Side-chain changes in a minibinder against a Flavobacterium PsbP C-terminal domain-containing protein

Target sequence: MKKIALFLLFTSSFALLSFQQDTIVDFLHTGTILKFEDHNFHLAWSSHPNTTYYKQEYLRTSDNKFETYQKMLIVEAVQSDILVEQASNMKLNELEKLKKDNPLVQTNIEKANNQDEKVISFMLSGGHNVLEWNIYRYQQQKNDRGTFLVLYAYSYRNYFTKKEDIVKFLEYVKANNSKITNLVNSAAVPKIKVD

Starting sequence of the 88-residue minibinder: MLTAEEREEYREKLLEFVEEFLESFPEFDQVFFSFRSLGASLELEFMLKDEDTGEYYFTNMFVDKDTSFEEIKERLEEFVEEVLEEEE

The two are predicted to dock like this:
């Protein structure tokens, strides 16, 4: 389907089109760089698949491959009247169901600095080689297009081939949980704008 | 593990799947869908709104990039059927 979009662009059939490059669209107008943990995270992928939903993913320049990255920031927005508590509880409920089939799933409700927000954290494993620790911060934003549920998230992952790698991951999470949770809570979440 | 190009291709296939799926369940509207690569696994997320009741429903599932959309359809149908039974 990406080929259909490229096909439509090629119907203009001029040499100028040969100089266009695919660019990552900043649908939410966050700017292409978010700062977190004394690092710059650059917009690396975005999606706006329907009229209500946006997802943007940001990676550090030194760690910018989707196959091997260890840290990611995520901003999602959905135009909806869903409540922050409702959305966060739905995510927690689905994570709880996964514990049966995914033994590393652990979930926590974290203290949010803002009483109108919800912060949750959880660990996941994927396939036979990925462990991931996530901190999700949910808030509501309003702008001239309406009400949005906004997710600001930090993901830390490790790729493992042996048990020692799992131990390193768990030690990192234990050592960094409080600091990173506080950074997510205190982060300047971008004020989103949509066209 | 998906590359940037494979992520775009998967997003497009998932969009087509969701649009086709909802033709069979006209009482639901798509609020969002997303996916995330977790090594060999993908986490899929779906949020639907029942237009008759105004209620929101959310589910996620873990699949492989080679899991057929027919299998994904069966799992999402199970979820939707469970939701419809609870609404009675």
């Amino acid at each position: 389907m990406k080929k259909i979009a490229l096909f439509l662009l090629f119907t203009s059939s001029f040499a100028l089109l040969s100089f266009q490059q695919d660019t990552i669209v900043d649908f939410l107008h966050t700017g292409t760089i978010l700062k977190f943990e004394d690092h710059n995270f650059h917009l690396a992928w975005s999606s706006h698949p329907n009229t209500t939903y946006y997802k943007q993913e940001y990676l550090r320049t030194s760690d910018n491959k989707f196959e091997t990255y260890q840290k990611m920031l995520i901003v999602e927005a959905v135009q909806s009247d869903i409540l922050v508590e409702q959305a966060s509880n739905m995510k927690l409920n689905e994570l709880e169901k996964l514990k049966k089939d995914n033994p590393l799933v652990q979930t926590n409700i974290e203290k949010a600095n803002n009483q109108d927000e919800k912060v949750i954290s959880f660990m996941l494993s994927g396939g036979h080689n990925v462990l991931e620790w996530n901190i999700y911060r949910y808030q509501q934003q309003k702008n001239d297009r309406g009400t949005f549920l906004v997710l600001y998230a930090y993901s830390y992952r490790n790729y493992f081939t042996k048990k020692e790698d799992i131990v390193k991951f768990l030690e990192y999470v234990k050592a960094n949980n409080s600091k990173i949770t506080n950074l997510v809570n205190s982060a300047a979440v971008p004020k989103i704008k949509v066209d | 593990m998906l590359t940037a190009e494979e992520r775009e291709e998967y997003r497009e296939k998932l969009l087509e799947f969701v649009e086709e799926f909802l033709e069979s369940f006209p009482e639901f509207d798509q609020v969002f869908f997303s996916f995330r690569s977790l090594g060999a696994s993908l986490e899929l997320e779906f949020m639907l709104k029942d237009e008759d009741t105004g209620e929101y429903y959310f589910t996620n599932m873990f699949v492989d990039k080679d899991t057929s959309f027919e299998e994904i359809k069966e799992r999402l149908e199970e979820f939707v059927e469970e939701v419809l039974e609870e609404e009675e």

The site on the target, a PsbP C-terminal domain-containing protein from Flavobacterium, comprised several strands, their loops and a helix bearing Met90, Lys91, Glu94 and Leu98. The binder's first strand made backbone hydrogen bonds to the target's Asn50, Thr52, Lys55 and Arg157. Its second and third strands reached the target's helix, while its N-terminal region lay against the target's Trp45, Phe66 and Glu67.

All structures and binding outcomes described here were computed, and none was measured. Each design was made from, and compared with, the best design so far, termed the parent.

The S34L/A40L design ranked far lower than the starting parent. The binder's Ser34, on the first strand, had rested against the target's Tyr53, and Ala40, in a loop, had grazed the target's Gly127 and Asn129. The variant could not be placed reliably, so crowding by either leucine remained only a possibility.

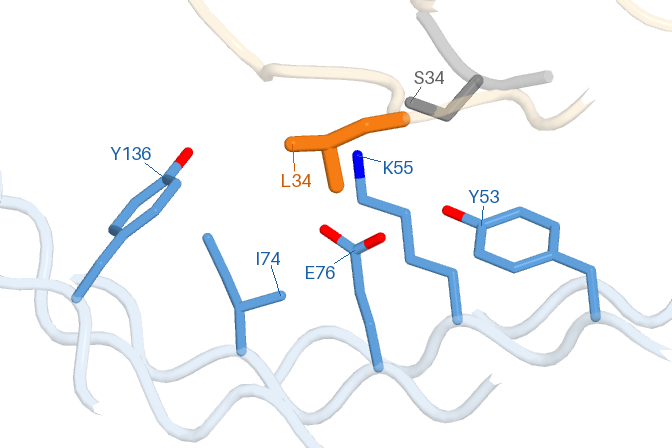
S34L laid onto the parent's pose near the target's Tyr53, Lys55 and Glu76, with the old side chain gray, the new one orange and target residues blue. Each close-up shows one of several predicted models, with close polar atoms joined by dashes; a bond that most other predictions lack is treated as absent in the text.

E12D/F33M/M47V was predicted to impair binding severely. Binder position 12, in the first helix, had no persistent contact in either form. Replacing Phe33 removed a ring from the target's Pro49, leaving a methionine that only brushed the target's Tyr53, and Val47 on the second strand lost methionine's contact with the target's Ile82. The binder's Leu15 now met Pro49, but the net loss of nonpolar packing may have been costly.

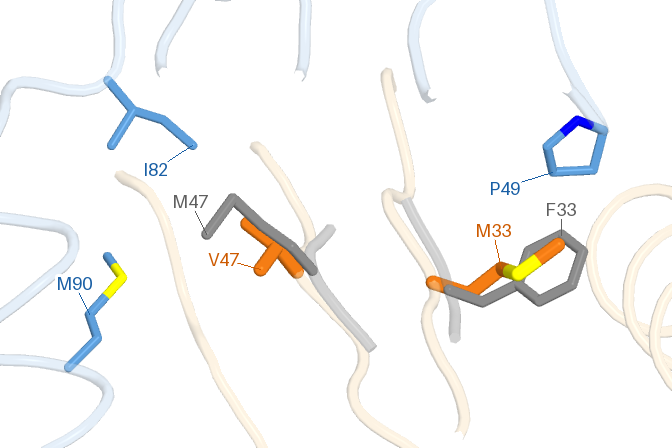
F33M and M47V with the target's Pro49, Ile82 and Met90.

With Y56D/F58V, predicted binding was much weaker, and no dependable pose emerged. On the parent's third strand, Tyr56 had hydrogen-bonded to the target's Ser80 and Asp81 and covered its Ile82, while Phe58 lay across the target's Met90, Lys91 and Glu94. A short carboxylate and a small branched side chain were probably poor substitutes for these broad rings.

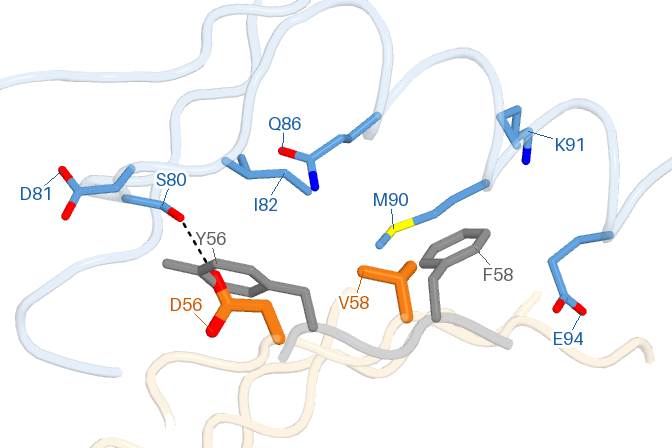
Y56D and F58V with the target's Ser80, Asp81, Ile82, Met90, Lys91 and Glu94.

L2W/L38H/N60E ranked lower. Binder position 2 remained marginal to the interface. His38 kept leucine's contact with the target's Glu132, added a hydrogen bond to it and reached the target's Gly126, while Glu60 gained a salt bridge to the target's Lys91. Against these gains, the binder's Met1 left the target's Glu67, and the binder's Glu43 came close to the like-charged Glu132. The added polar contacts thus did not ensure a better prediction.

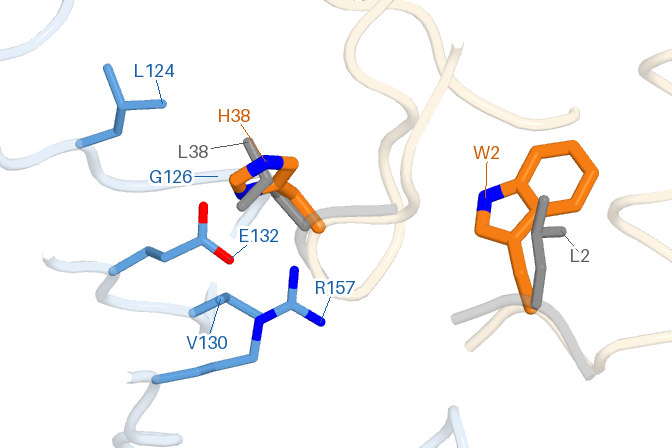
L38H and L2W, shown with the target's Leu124, Gly126, Glu132 and Arg157.

The modelled interaction became far weaker with E16H/A40I, which yielded no trustworthy complex. The binder's helical Glu16 had made no lasting target contact. Bulk at position 40, beside the target's Gly127 loop, was again a possible cause, although the two mutations could not be separated.

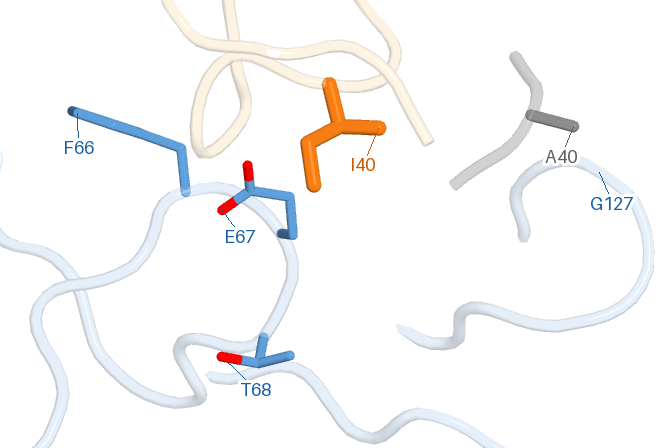
A40I laid onto the parent's pose, with the target's Phe66, Glu67, Thr68 and Gly127.

M1K/L15F also ranked far lower and lacked a reliable pose. The binder's Met1 had rested against the target's Glu67 and Tyr159, and its helical Leu15 had only skimmed the target's Pro49. Either the added charge or the larger ring might have disturbed the fit.

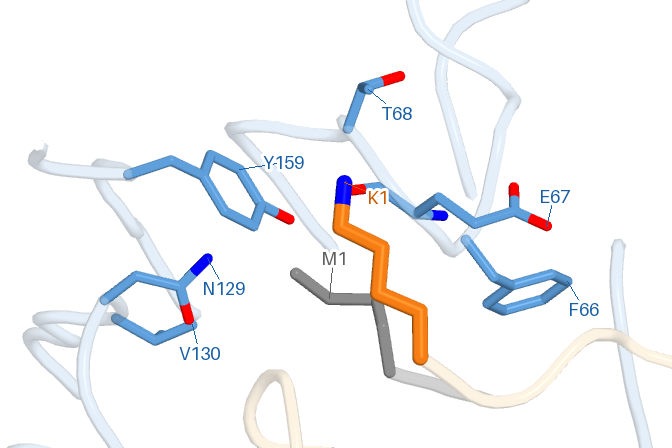
M1K with the target's Phe66, Glu67 and Tyr159.

For E45R/N60Q, predicted binding was much weaker, and the placement was uncertain. The binder's Glu45, on the second strand, had formed a salt bridge with the target's Lys91, despite lying near the target's Glu76. Arginine would turn that attraction to Lys91 into repulsion. The binder's Asn60 had bonded to the target's Glu94 through its backbone, which glutamine could in principle still do.

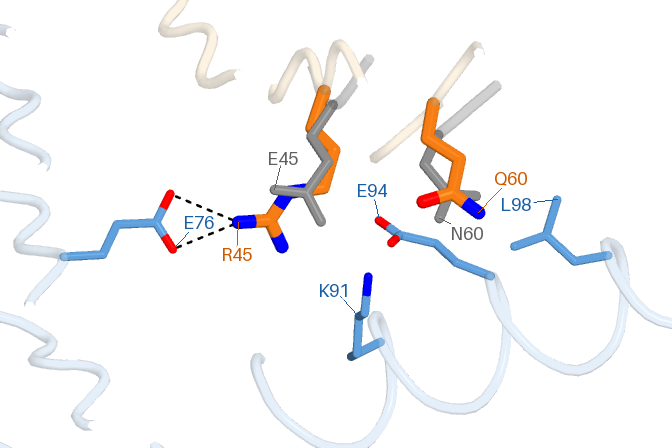
N60Q and E45R with the target's Glu76, Lys91, Glu94 and Leu98.

A4S/R7T was predicted to impair binding greatly, with no credible pose. In the parent's first helix, Ala4 and Arg7 had both touched the target's Phe66, and Arg7 had also lain against the target's Trp45 and formed a salt bridge with its Glu57. Threonine offers neither the reach nor the charge for that dual role.

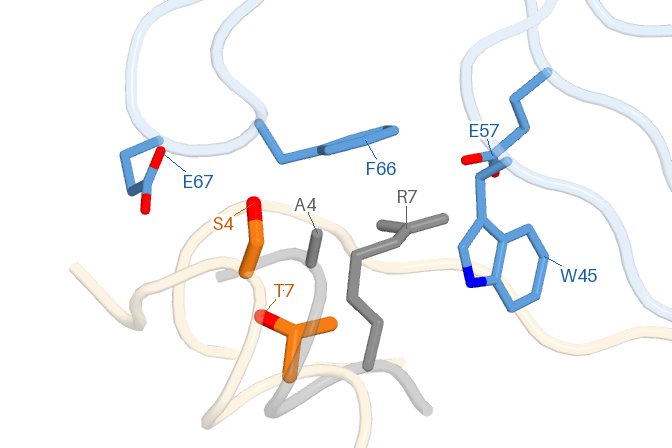
A4S and R7T laid onto the parent's pose, with the target's Trp45, Glu57 and Phe66.

The E12A/S37H design ranked far lower. Binder position 12 still made no sustained contact, and His37 retained serine's backbone hydrogen bond to the target's Arg157. Elsewhere, the binder's Val31 and Phe35 lost their contacts with the target's Thr52 and Trp45, respectively. This suggested a shifted first strand, which the contacts at the mutated positions did not explain.

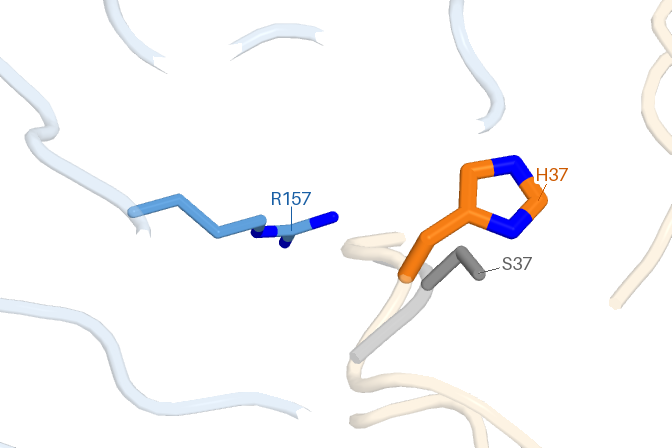
S37H with the target's Arg157.

K13R/N60Q strengthened the modelled interaction and became the parent. Neither lysine nor arginine at helical position 13 engaged the target consistently. The binder's Gln60 kept the backbone bond to the target's Glu94, leaned against that residue, and added hydrogen bonds to its backbone and to the target's Lys91. The longer amide plausibly reached the target's helix better, and its presence here pointed to E45R as the likelier liability in E45R/N60Q.

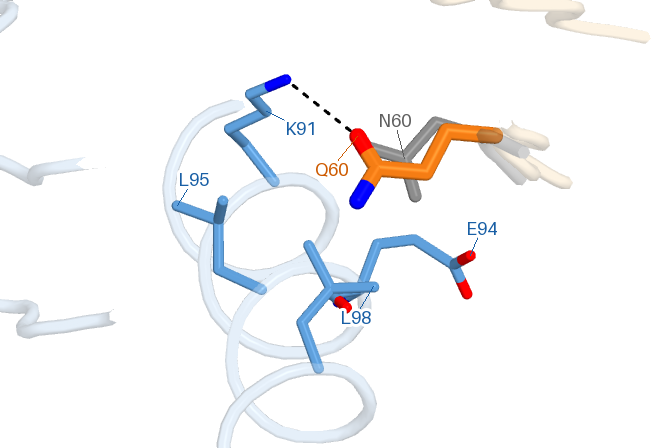
N60Q with the target's Lys91, Glu94, Leu95 and Leu98.

Relative to this new parent, F35E/Y56L ranked far lower. The binder's Glu35 made a backbone hydrogen bond to the target's Lys55 but lacked phenylalanine's contact with the target's Trp45. Leu56 still touched the target's Ile82 but had no hydroxyl to offer the target's Ser80. Either lost aromatic residue could have mattered.

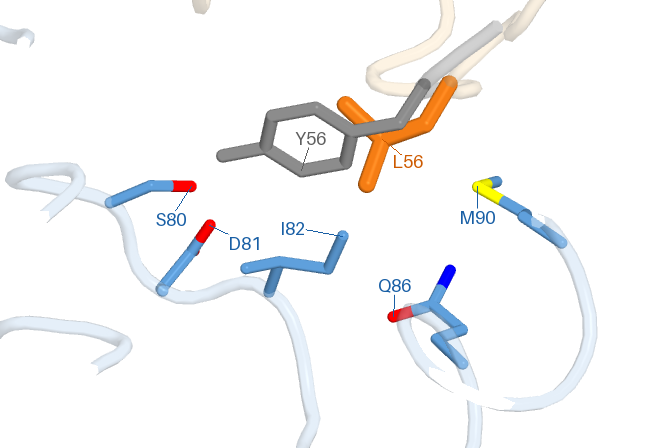
Y56L with the target's Ser80, Asp81, Ile82 and Met90.

Predicted binding was weaker with V31I/F62R. The binder's Ile31 preserved the backbone bond to the target's Thr52. On the third strand, Arg62 exchanged phenylalanine's packing against the target's Leu98 for a hydrogen bond to the backbone of the target's Ser125, perhaps a poor trade beside a nonpolar patch.

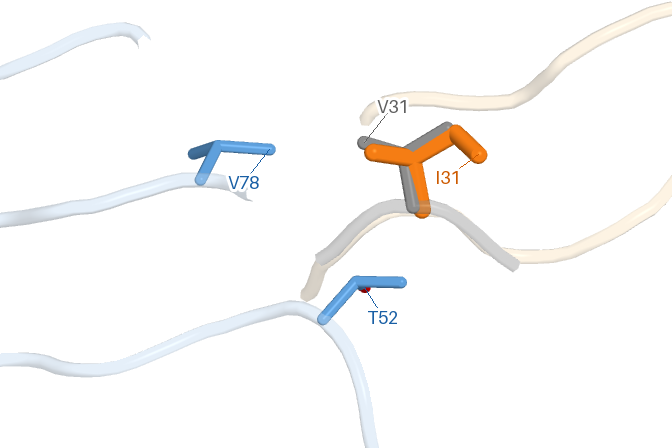
V31I with the target's Thr52 and Val78.

L15I/F35Y/A40V made the modelled interaction much weaker. The binder's Ile15 and Tyr35 maintained the contacts with the target's Pro49 and Trp45, respectively, and Val40 only grazed the target's Gly127 loop. The binder's Gln30 lost a hydrogen bond to the target's Asn50, but such modest differences did not account for so large a decline.

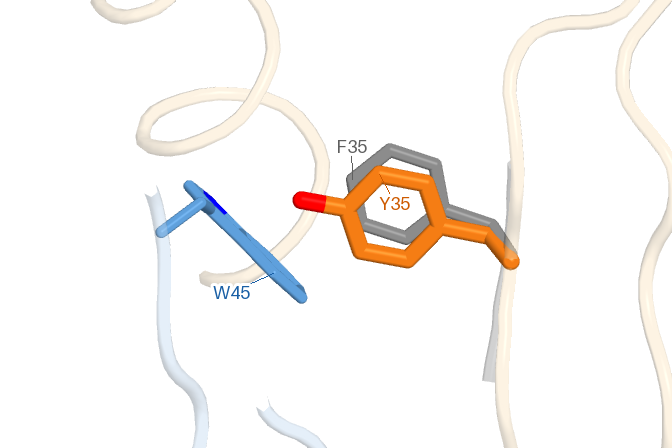
F35Y with the target's Trp45.

F32I/F33A/F35L ranked far lower as well. The binder's Ile32 held the target's Tyr53 but no longer reached its Val78, while Ala33 lost the target's Pro49 and Leu35 lost its Trp45. The backbone bond between the binder's Val31 and the target's Thr52 also disappeared. Shrinking these side chains together probably left the first strand poorly supported.

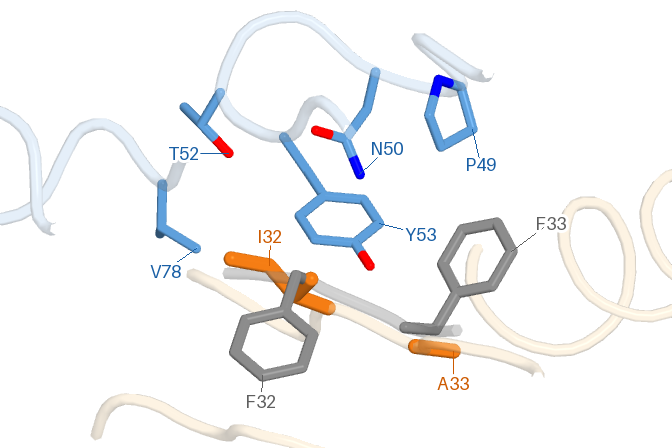
F32I and F33A with the target's Pro49, Tyr53 and Val78.

T59L/Q60L was predicted to impair binding. Binder position 59 touched the target's Glu94 only lightly in either form. Leu60 lay against the target's Lys91, Glu94 and Leu98 and kept its backbone bond, but forfeited glutamine's side-chain hydrogen bonds. The binder's Phe33 and Phe35 also lost their packing, so the cause may not have been wholly local.

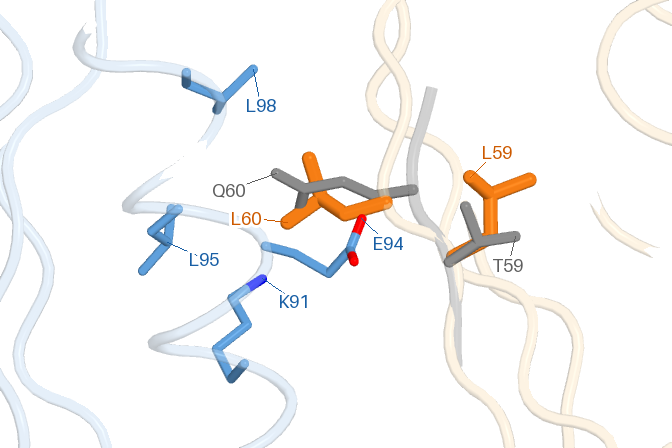
Q60L and T59L with the target's Lys91, Glu94 and Leu98.

V31L/F32M ranked higher and was carried forward. The binder's Leu31 retained the backbone bond to the target's Thr52, and Met32, unlike the earlier isoleucine, spanned both Tyr53 and Val78 of the target. Reach therefore seemed more important than aromaticity at position 32. Elsewhere, the binder's Phe33 gained contact with the target's Asn50, and the binder's Arg11 moved from the target's Trp45 to the backbone of its Ser46. Neither mutation could be credited alone.

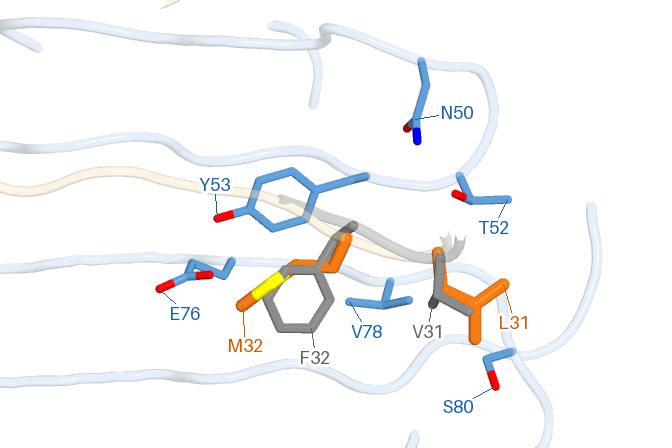
V31L and F32M with the target's Thr52, Tyr53 and Val78.

With M1N/Q30V/T59L, predicted binding was stronger again, and this design replaced the parent. Where Met1 had simply rested against the target's Glu67, the binder's Asn1 also hydrogen-bonded to the target's Arg157 and Tyr159 and to the backbone of its Phe66 and Glu67. Val30 kept the backbone bond to the target's Asn50, whereas Leu59 gave up a hydrogen bond that threonine had made to the target's Glu94 in this parent. The asparagine, whose amide both donates and accepts hydrogen bonds, was the most plausible contributor, although it was not tested alone.

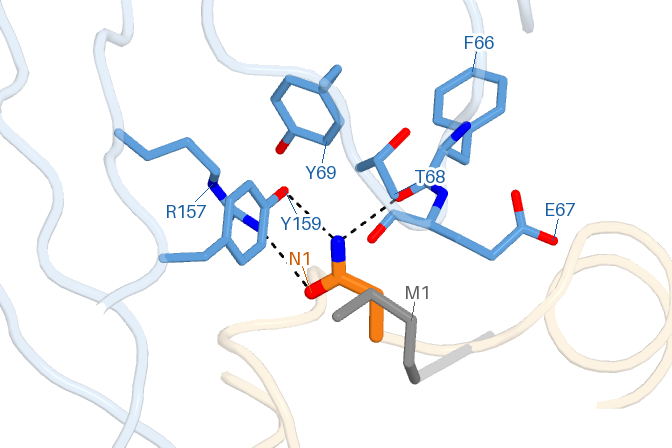
M1N with the target's Phe66, Glu67, Arg157 and Tyr159.

The best design overall carried M1N/K13R/Q30V/V31L/F32M/T59L/N60Q. It ranked far higher than the starting design, and its interface was predicted with confidence.

Final sequence: NLTAEEREEYRERLLEFVEEFLESFPEFDVLMFSFRSLGASLELEFMLKDEDTGEYYFLQMFVDKDTSFEEIKERLEEFVEEVLEEEE

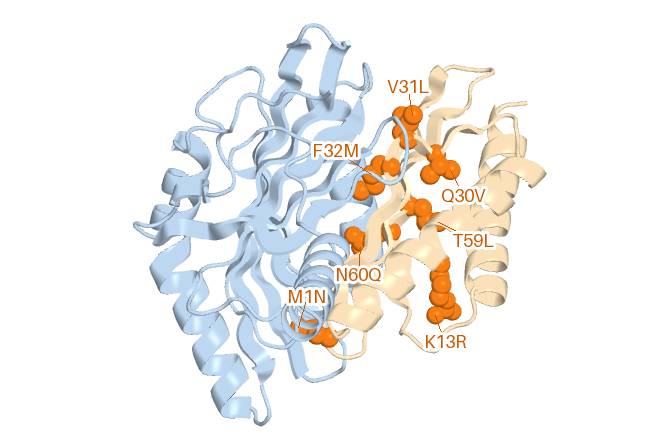
The final complex, with the target pale blue, the binder pale orange and side chains that differ from the start as orange spheres.

Since mutations always came in groups, preferences at single positions remained inferences. The predictions favored a binder whose first strand kept its backbone bonds to the target's Asn50, Thr52, Lys55 and Arg157, supported by methionine or phenylalanine at position 32 over the target's Tyr53 and Val78, Phe33 against its Pro49, and Phe35 against its Trp45. The binder's Met47, Tyr56, Phe58 and Phe62 supplied large side chains for the surface running from the target's Ile82 to its Leu98.

Among polar residues, the predictions favored the binder's Arg7 opposite the target's Glu57, its Glu43 and Glu45 opposite the target's Lys91, and neutral amides at binder positions 1 and 60. They argued against shrinking the binder's aromatic residues, reversing the charge at position 45, placing a charge at position 62 or enlarging Ala40.